The target is ATP synthase protein I from Negativicutes.

Target sequence: MEDDDKRQLFSALGLAGTIGLHMAVSVAVGLFGGRMVDNWLNTHPWATVAGIVLGMVSGLWSTYKRIVGK

Starting minibinder: SEIEEKYEEIEARIAATDSKNEAIDLIVEFFLFVAFKGAGAAIEAYKELLKAEGMEEEAEETGAMLAEPPKEGILFTGGFLKYLLLEKYIHN

This is the structural model for those sequences.
């Protein structure tokens, strides 16, 4: 494997970390933000689940955007 | 931190390999590590919040239910990431 290929793969490694962090933050936002909405609307646990699902969809789109480029 | 240690481990393994396929697998492994570690921490923090509110039994049941969408989502995204990396760096 050439040095230029390794540089590209190291860049991809950083992107993978960013995507993983996005997923983790999405789960956190869904859990805590969704609980606040569930408390207000008395919908437990539906807003929390929706938040997590939307976060996963956002992460999937972020994966596509970051890897495929612009 | 654990994530920085994992990053350095994966980085060293990518540097040592001559296989692009192995390097892509290592990148996906790092994604999975970060995502599962962070999501797990968030779920545990949520369960502790429920326990602090006096909802210990609900914390265990709700925690188990809320862990499934993240598990499935992270695994699916890992597969998608692997596919995209293979197309970009191997089949391109």
């Amino acid at each position: 494997m050439e040095d230029d290929d390794k540089r590209q793969l190291f860049s991809a490694l950083g992107l993978a970390g960013t995507i993983g962090l996005h997923m983790a933050v999405s789960v956190a936002v869904g859990l805590f933000g969704g609980r606040m909405v569930d408390n207000w609307l008395n919908t437990h646990p539906w807003a929390t689940v929706a938040g997590i699902v939307l976060g996963m969809v956002s992460g999937l789109w972020s994966t596509y955007k970051r890897i495929v480029g612009k | 931190s654990e994530i920085e240690e994992k990053y350095e481990e994966i980085e060293a393994r990518i540097a040592a390999t001559d296989s692009k396929n192995e390097a892509i697998d290592l990148i996906v492994e790092f994604f999975l590590f970060v995502a599962f570690k962070g999501a797990g921490a968030a779920i545990e923090a949520y369960k502790e919040l429920l326990k602090a509110e006096g909802m210990e039994e609900e914390a265990e049941e709700t925690g188990a239910m809320l862990a499934e969408p993240p598990k499935e989502g992270i695994l699916f995204t890992g597969g998608f990431l692997k596919y995209l990396l293979l197309e970009k760096y191997i089949h391109n």

All structures and binding changes here are computed predictions, not laboratory measurements.

## Mutant 1

With A42P and A45V applied, binding is presumably reduced, so the starting design stays. In binder helix 2, Pro42 still meets target Ala28, but Val45 and nearby Leu49 lose target Phe32. Proline may distort the helix, though valine is also a poorer helix former than alanine and could share the blame.

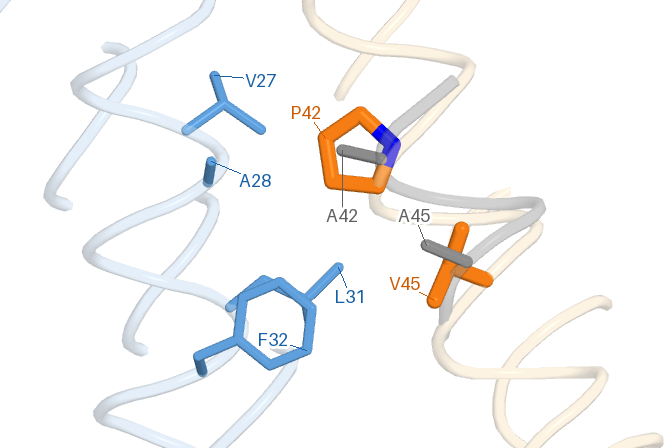
A42P and A45V near target Ala28 and Phe32, with old side chains gray, new ones orange and target residues blue. The close-ups each come from a single predicted structure, whose polar contacts are dashed; the text counts only contacts that most of the models share.

## Mutant 2

Predicted affinity after I43F and L85I stands far below that of the start. In helix 2, Phe43 keeps target Leu31 and adds Ile52, while binder Ala39 and Leu66 lose target Val27 and Leu31, respectively. In helix 3, Ile85 loses target Ile67. The ring may crowd its neighbours, or isoleucine may lack leucine's reach.

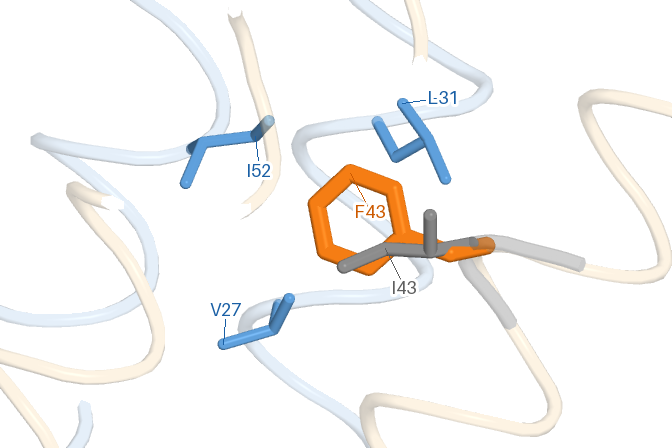
I43F among target Val27, Leu31 and Ile52.

## Mutant 3

When F30M and E53Q are applied, binding should persist about unchanged, and neither is kept. In helix 2, Met30 holds target Leu13 but loses Gly17, and Gln53 trades a salt bridge to target Arg35 for a hydrogen bond. New contacts from binder Ile14 and Val34 may offset these losses.

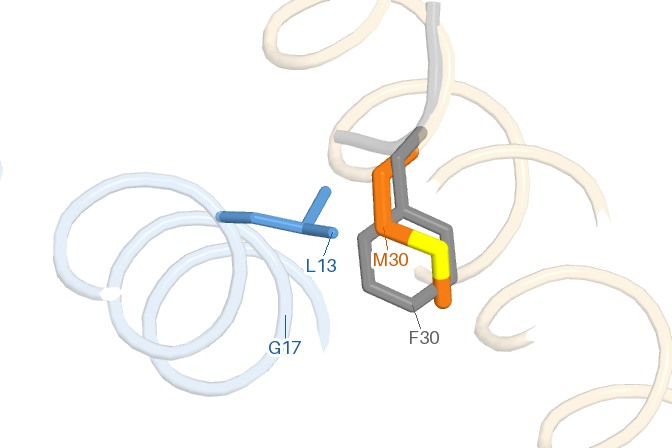
F30M beside target Leu13 and Gly17.

## Mutant 4

K20R probably impairs binding and is dropped. Early in helix 2, Lys20 both pairs with target Asp5 and rests against Met1. Arginine preserves the salt bridge but loses the methionine contact, suggesting that shape matters here as well as charge.

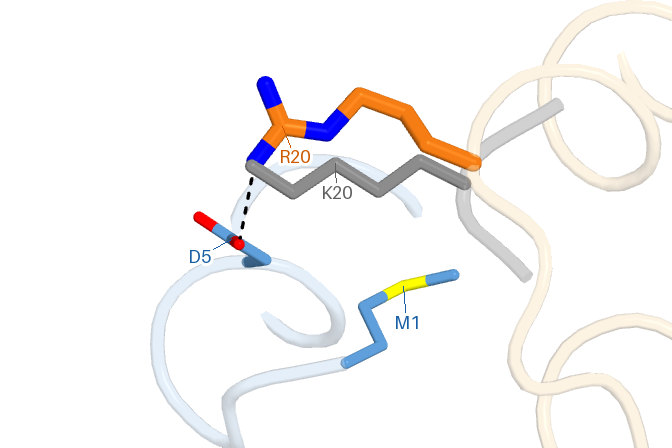
K20R with target Met1 and Asp5.

## Mutant 5

With E53K and L84V in place, predicted binding is far weaker than for the start. No reliable bound arrangement emerges, so only the old contacts offer clues. Lysine may repel target Arg35, which Glu53 attracted, and valine shortens a helix 3 side chain that covered target Thr63 and Ile67.

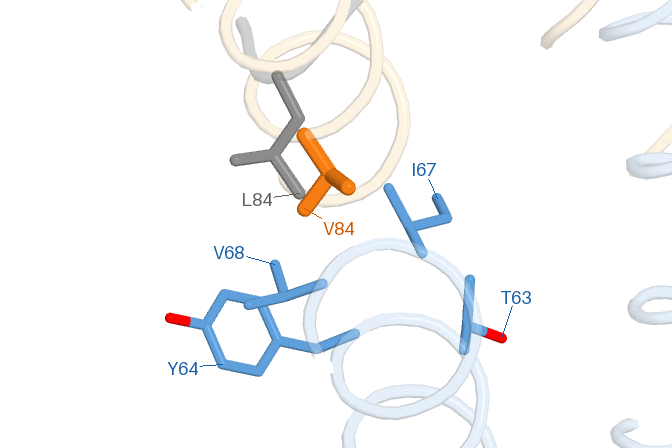
L84V near target Thr63, Tyr64, Ile67 and Val68.

## Mutant 6

Following E53R, L84F and L85Q, the binder is expected to hold the target far less tightly, and its placement is uncertain. Again, a positive residue replaces the partner of target Arg35. The two leucines against target Ile67 also change, one becoming bulkier and the other polar, so charge repulsion is only one possible cause.

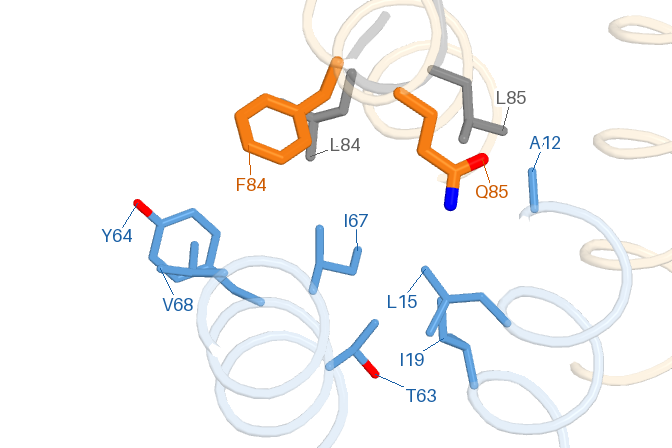
L84F and L85Q near target Thr63, Tyr64 and Ile67.

## Mutant 7

With Y7I and A35M applied, binding is presumably reduced relative to the start. Ile7 in helix 1 retains target Leu13. Met35 in helix 2 keeps target Gly20 and reaches Met23, but binder Phe31 loses that methionine, and binder Ala39 and Leu66 also shed contacts. The longer side chain may disturb the surrounding fit.

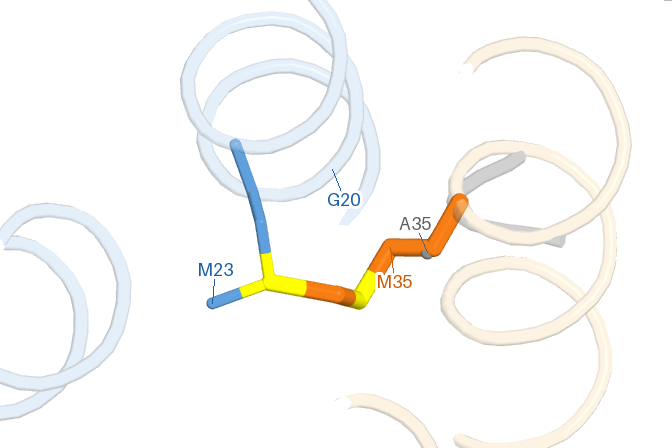
A35M beside target Gly20 and Met23.

## Mutant 8

Computed affinity after F30Y stands above that of the start, making this the best design so far and the base for what follows. Tyr30 in helix 2 lies against target Leu13 and Gly17 just as phenylalanine did, and binder Tyr46 gains target Phe32. The added hydroxyl shows no hydrogen bond to the target, so the local contacts leave the gain unexplained.

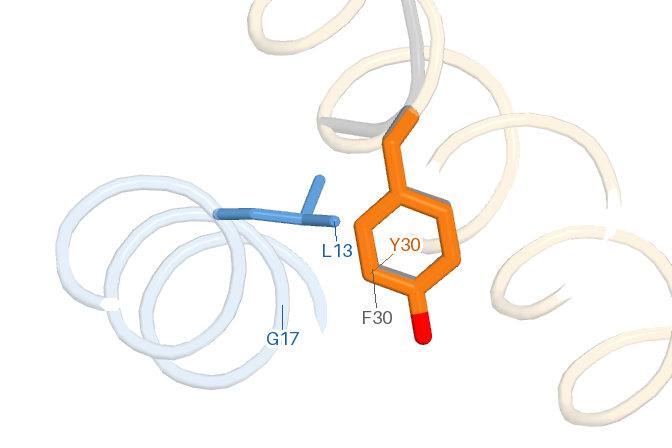
F30Y beside target Leu13 and Gly17.

## Mutant 9

When L66F is applied, binding should weaken sharply. Leu66 in helix 3 nestles among target Leu31, Thr48 and Val49, whereas phenylalanine meets only target Ile52. Binder Met65 also loses target Pro45. The rigid ring probably cannot fit the space that leucine fills.

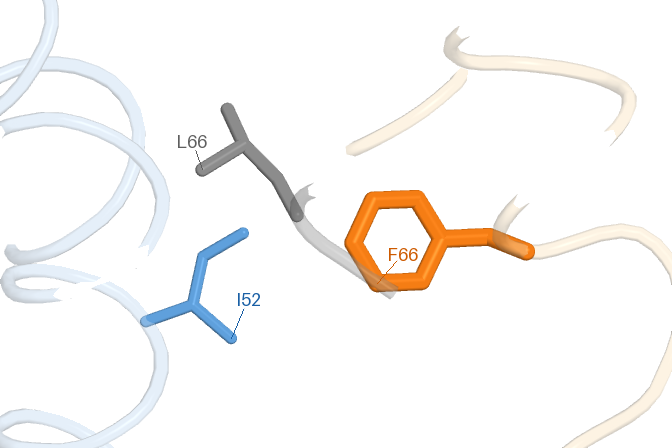
L66F near target Ile52, with the old binder laid onto the new pose.

## Mutant 10

I14P with A45V probably impairs binding severely, and no dependable complex is predicted. Previously, Ile14 in helix 1 touched target Phe10, and Ala45 touched target Phe32. Proline lacks the backbone hydrogen bond donor a helix needs and may disrupt helix 1, but A45V, also present in mutant 1, could contribute.

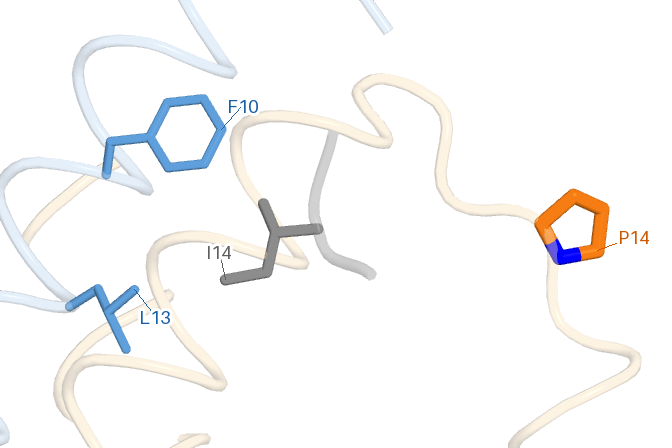
I14P near target Phe10 and Leu13, with the mutant laid onto the earlier design's pose.

## Mutant 11

With Y46W, L50Y and E58Q in place, modelled binding is far weaker than for the best design so far. In helix 2, Trp46 keeps target Phe32 but loses Leu31 and Arg35. Tyr50 only grazes that arginine, where leucine sat firmly, and Gln58 in helix 3 gains just a faint contact with it. Binder Ala42 and Ala45 lose their partners too, suggesting that the larger rings shift helix 2.

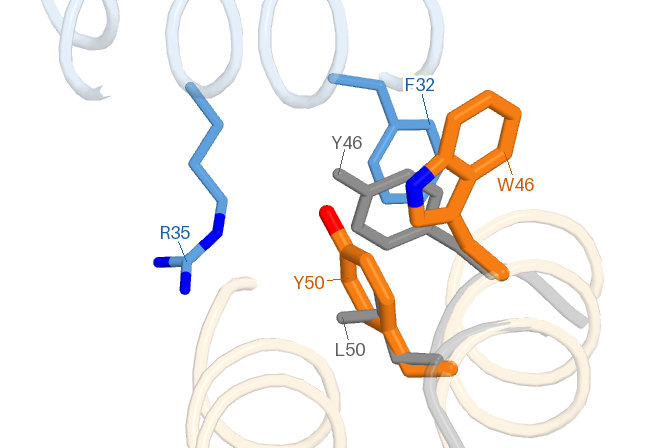
Y46W and L50Y near target Phe32 and Arg35, with the old binder laid onto the new pose.

## Mutant 12

Following A42L, the design is predicted to bind far less tightly. Leu42 still touches target Ala28, but binder Ala45 and Leu49 lose target Phe32, and binder Pro70 loses target Val27. Facing alanines let helices approach closely, and leucine probably wedges them apart. The same phenylalanine contacts disappear in mutant 1, which also replaces Ala42.

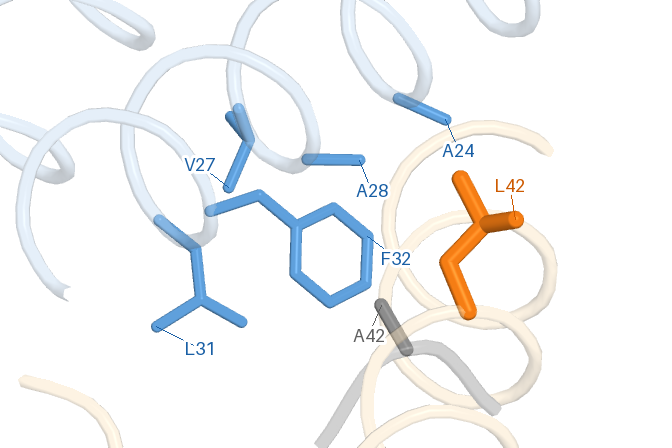
A42L among target Val27, Ala28, Leu31 and Phe32.

## Mutant 13

With L81T applied, binding is presumably reduced. Leu81 in helix 3 spans target Thr63 and Ile67, while threonine reaches only the latter. The shorter, more polar side chain likely buries less of this surface.

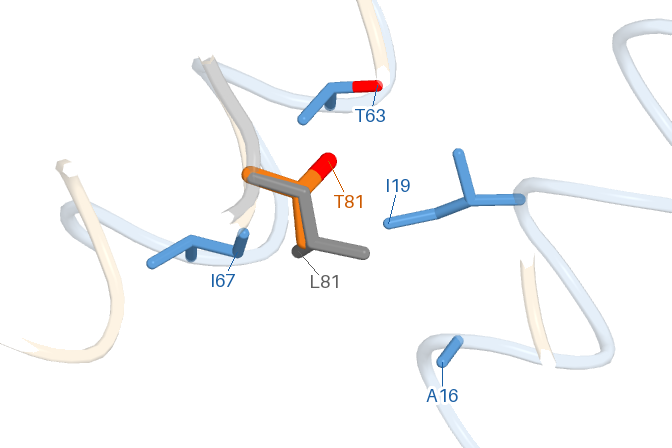
L81T near target Thr63 and Ile67.

## Mutant 14

Predicted affinity after F31M and P69A stands about level with that of the best design so far, which still carries only F30Y. Met31 in helix 2 keeps target Ile19 and Gly20 and exchanges Met23 for Ala16. Ala69 in helix 3 gives up proline's marginal contact with target Ile52 and Met56. Hydrophobic coverage seems largely preserved.

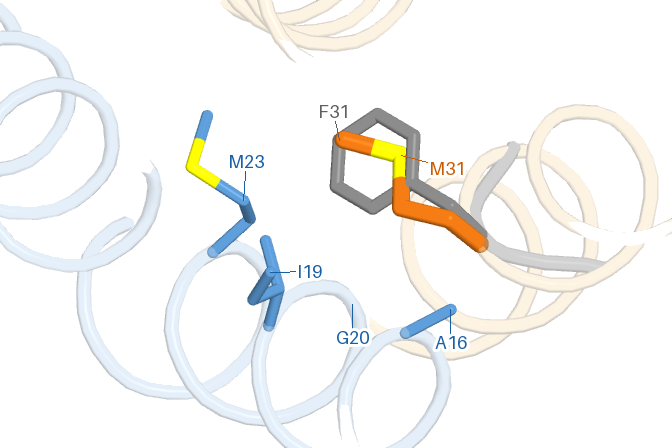
F31M among target Ala16, Ile19, Gly20 and Met23.

## Mutant 15

When A39K is applied, the hold on the target should weaken greatly. Ala39 in helix 2 sits against target Val27, but lysine merely brushes that residue and target Ala24. Binder Met65 and Leu66 lose contacts as well. A long, charged side chain probably suits this close, nonpolar site poorly.

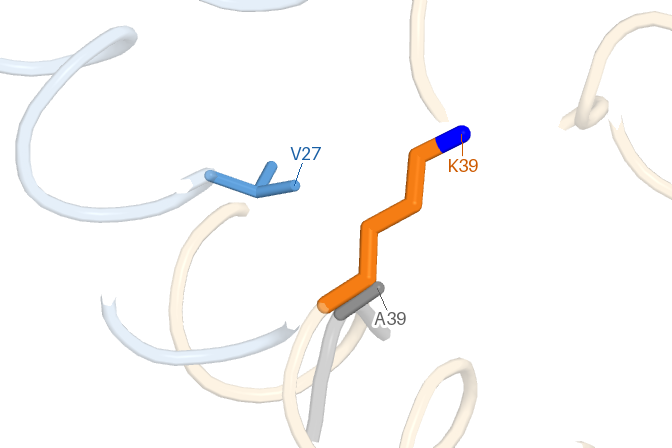
A39K beside target Val27.

## Mutant 16

K20V probably impairs binding. Valine keeps the contact with target Met1 but cannot form the salt bridge to target Asp5. This mirrors K20R, which keeps only the bridge, and together they suggest that lysine is favored because it supplies both interactions.

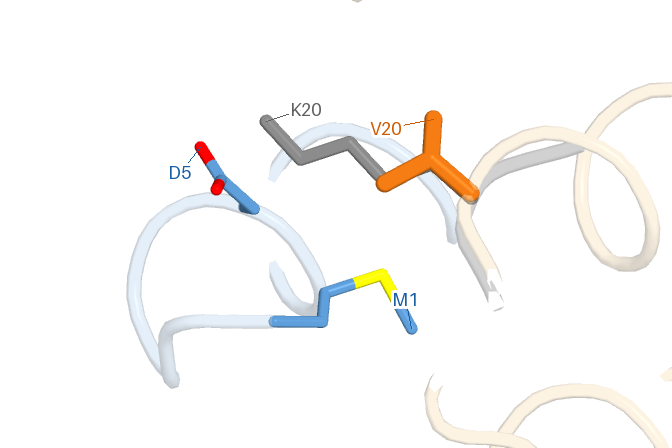
K20V with target Met1 and Asp5.

## Mutant 17

With E58I, F80I and Y89F in place in helix 3, computed binding is weaker than for the best design so far. Position 58 still has no stable partner, and Phe89 retains target Gln8 and Leu9. Phe80 covered target Leu60, Thr63 and Tyr64, but isoleucine only skims the first, and binder Thr77, Leu81 and Leu84 lose contacts too. Removing that ring is the likeliest cause, though it is not tested alone.

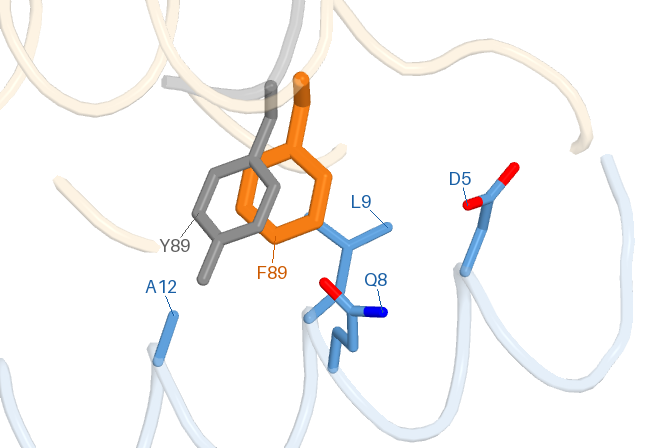
Y89F near target Gln8 and Leu9.

## Mutant 18

Following E11R and T17I, the design is expected to bind more tightly, and both replacements join F30Y. Arg11 in helix 1 rests on target Phe10 as glutamate did, and Ile17 in the adjoining loop preserves a backbone hydrogen bond to target Lys6. Binder Phe31 gains target Ala16. Arginine may suit the aromatic ring better, but the contacts change little and neither replacement can be credited alone.

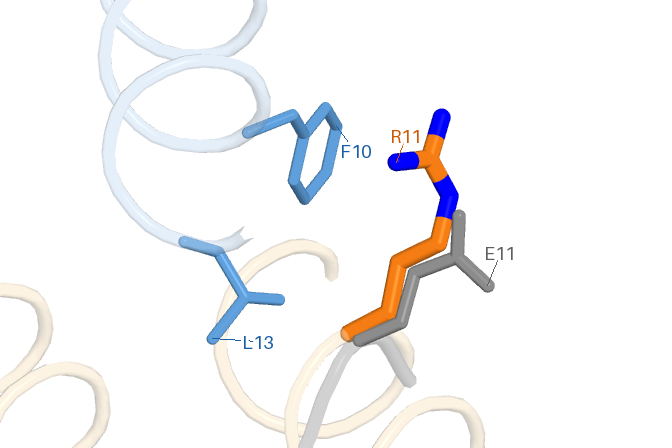
E11R beside target Phe10 and Leu13.

## Mutant 19

With G38K, P69I and P70I applied, binding is presumably enhanced over mutant 18, and all three are kept. Lys38 in helix 2 settles against target Ala24, which glycine hardly reached. In helix 3, Ile69 engages target Met56, and Ile70 adds that residue to its contacts with target Val27 and Ile52. Binder Ala39 moves from target Val27 to Ala24, while binder Phe31 loses target Ala16 and Met23. Fuller packing may explain the gain, as may steadier helices without the glycine and prolines.

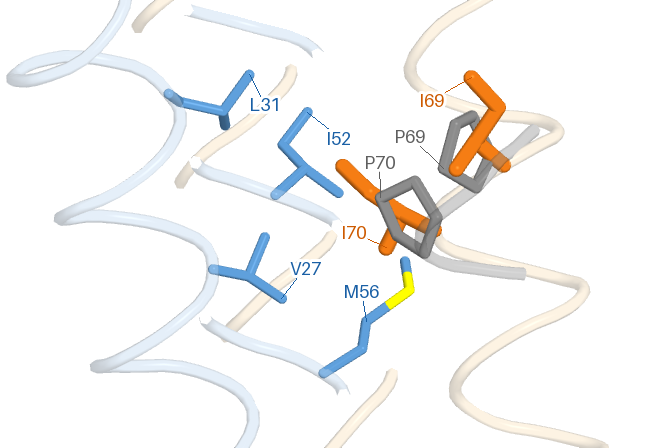
P69I and P70I among target Val27, Leu31, Ile52 and Met56.

## The final design

Mutant 19 is the best overall, with far better predicted binding than the start. It carries E11R, T17I, F30Y, G38K, P69I and P70I, and its interface is modelled with confidence.

Final sequence: SEIEEKYEEIRARIAAIDSKNEAIDLIVEYFLFVAFKKAGAAIEAYKELLKAEGMEEEAEETGAMLAEIIKEGILFTGGFLKYLLLEKYIHN

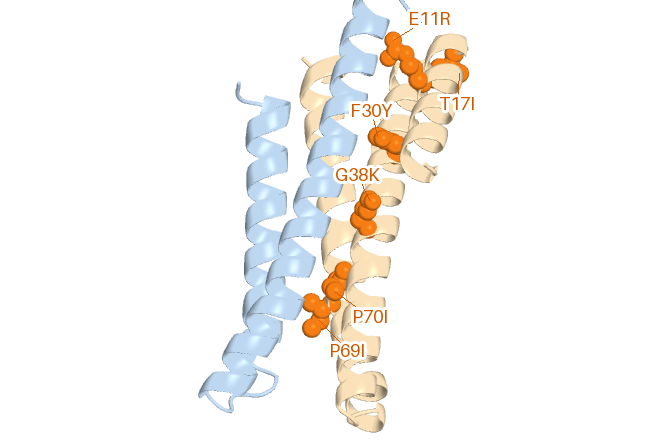
The whole final complex, with the target pale blue, the binder pale orange and side chains that differ from the start as orange spheres.

## What this target wants

The predictions favor a long, mostly hydrophobic interface carried by binder helices 2 and 3, with helix 1 covering target Phe10 and Leu13. Helix 2 does best with Tyr30 against target Leu13 and Gly17, and with small residues at 39 and 42, facing target Ala24 and Ala28. Binder position 31 appears to accept phenylalanine or methionine. Helix 3 favors aliphatic side chains at 66, 69 and 70 around target Ile52 and Met56, then an aromatic at 80 and leucines at 81, 84 and 85 along target Leu60 to Val68.

Charge appears to matter at the edges, where binder Lys20 pairs with target Asp5, and binder Glu53 and Glu58 with target Arg35. Glutamine seems tolerable at 53. The binder's Arg11 and Ile17 are supported only as a pair, and Lys38 only alongside Ile69 and Ile70.

The predictions argue against large side chains at binder positions 39 and 42, phenylalanine at 66, a short polar residue at 81, and arginine or valine at 20. Less certainly, since these replacements come in combinations, they disfavor prolines at 14 and 42, valine at 45, bulkier aromatic residues at 43, 46 and 50, and positive charge at 53.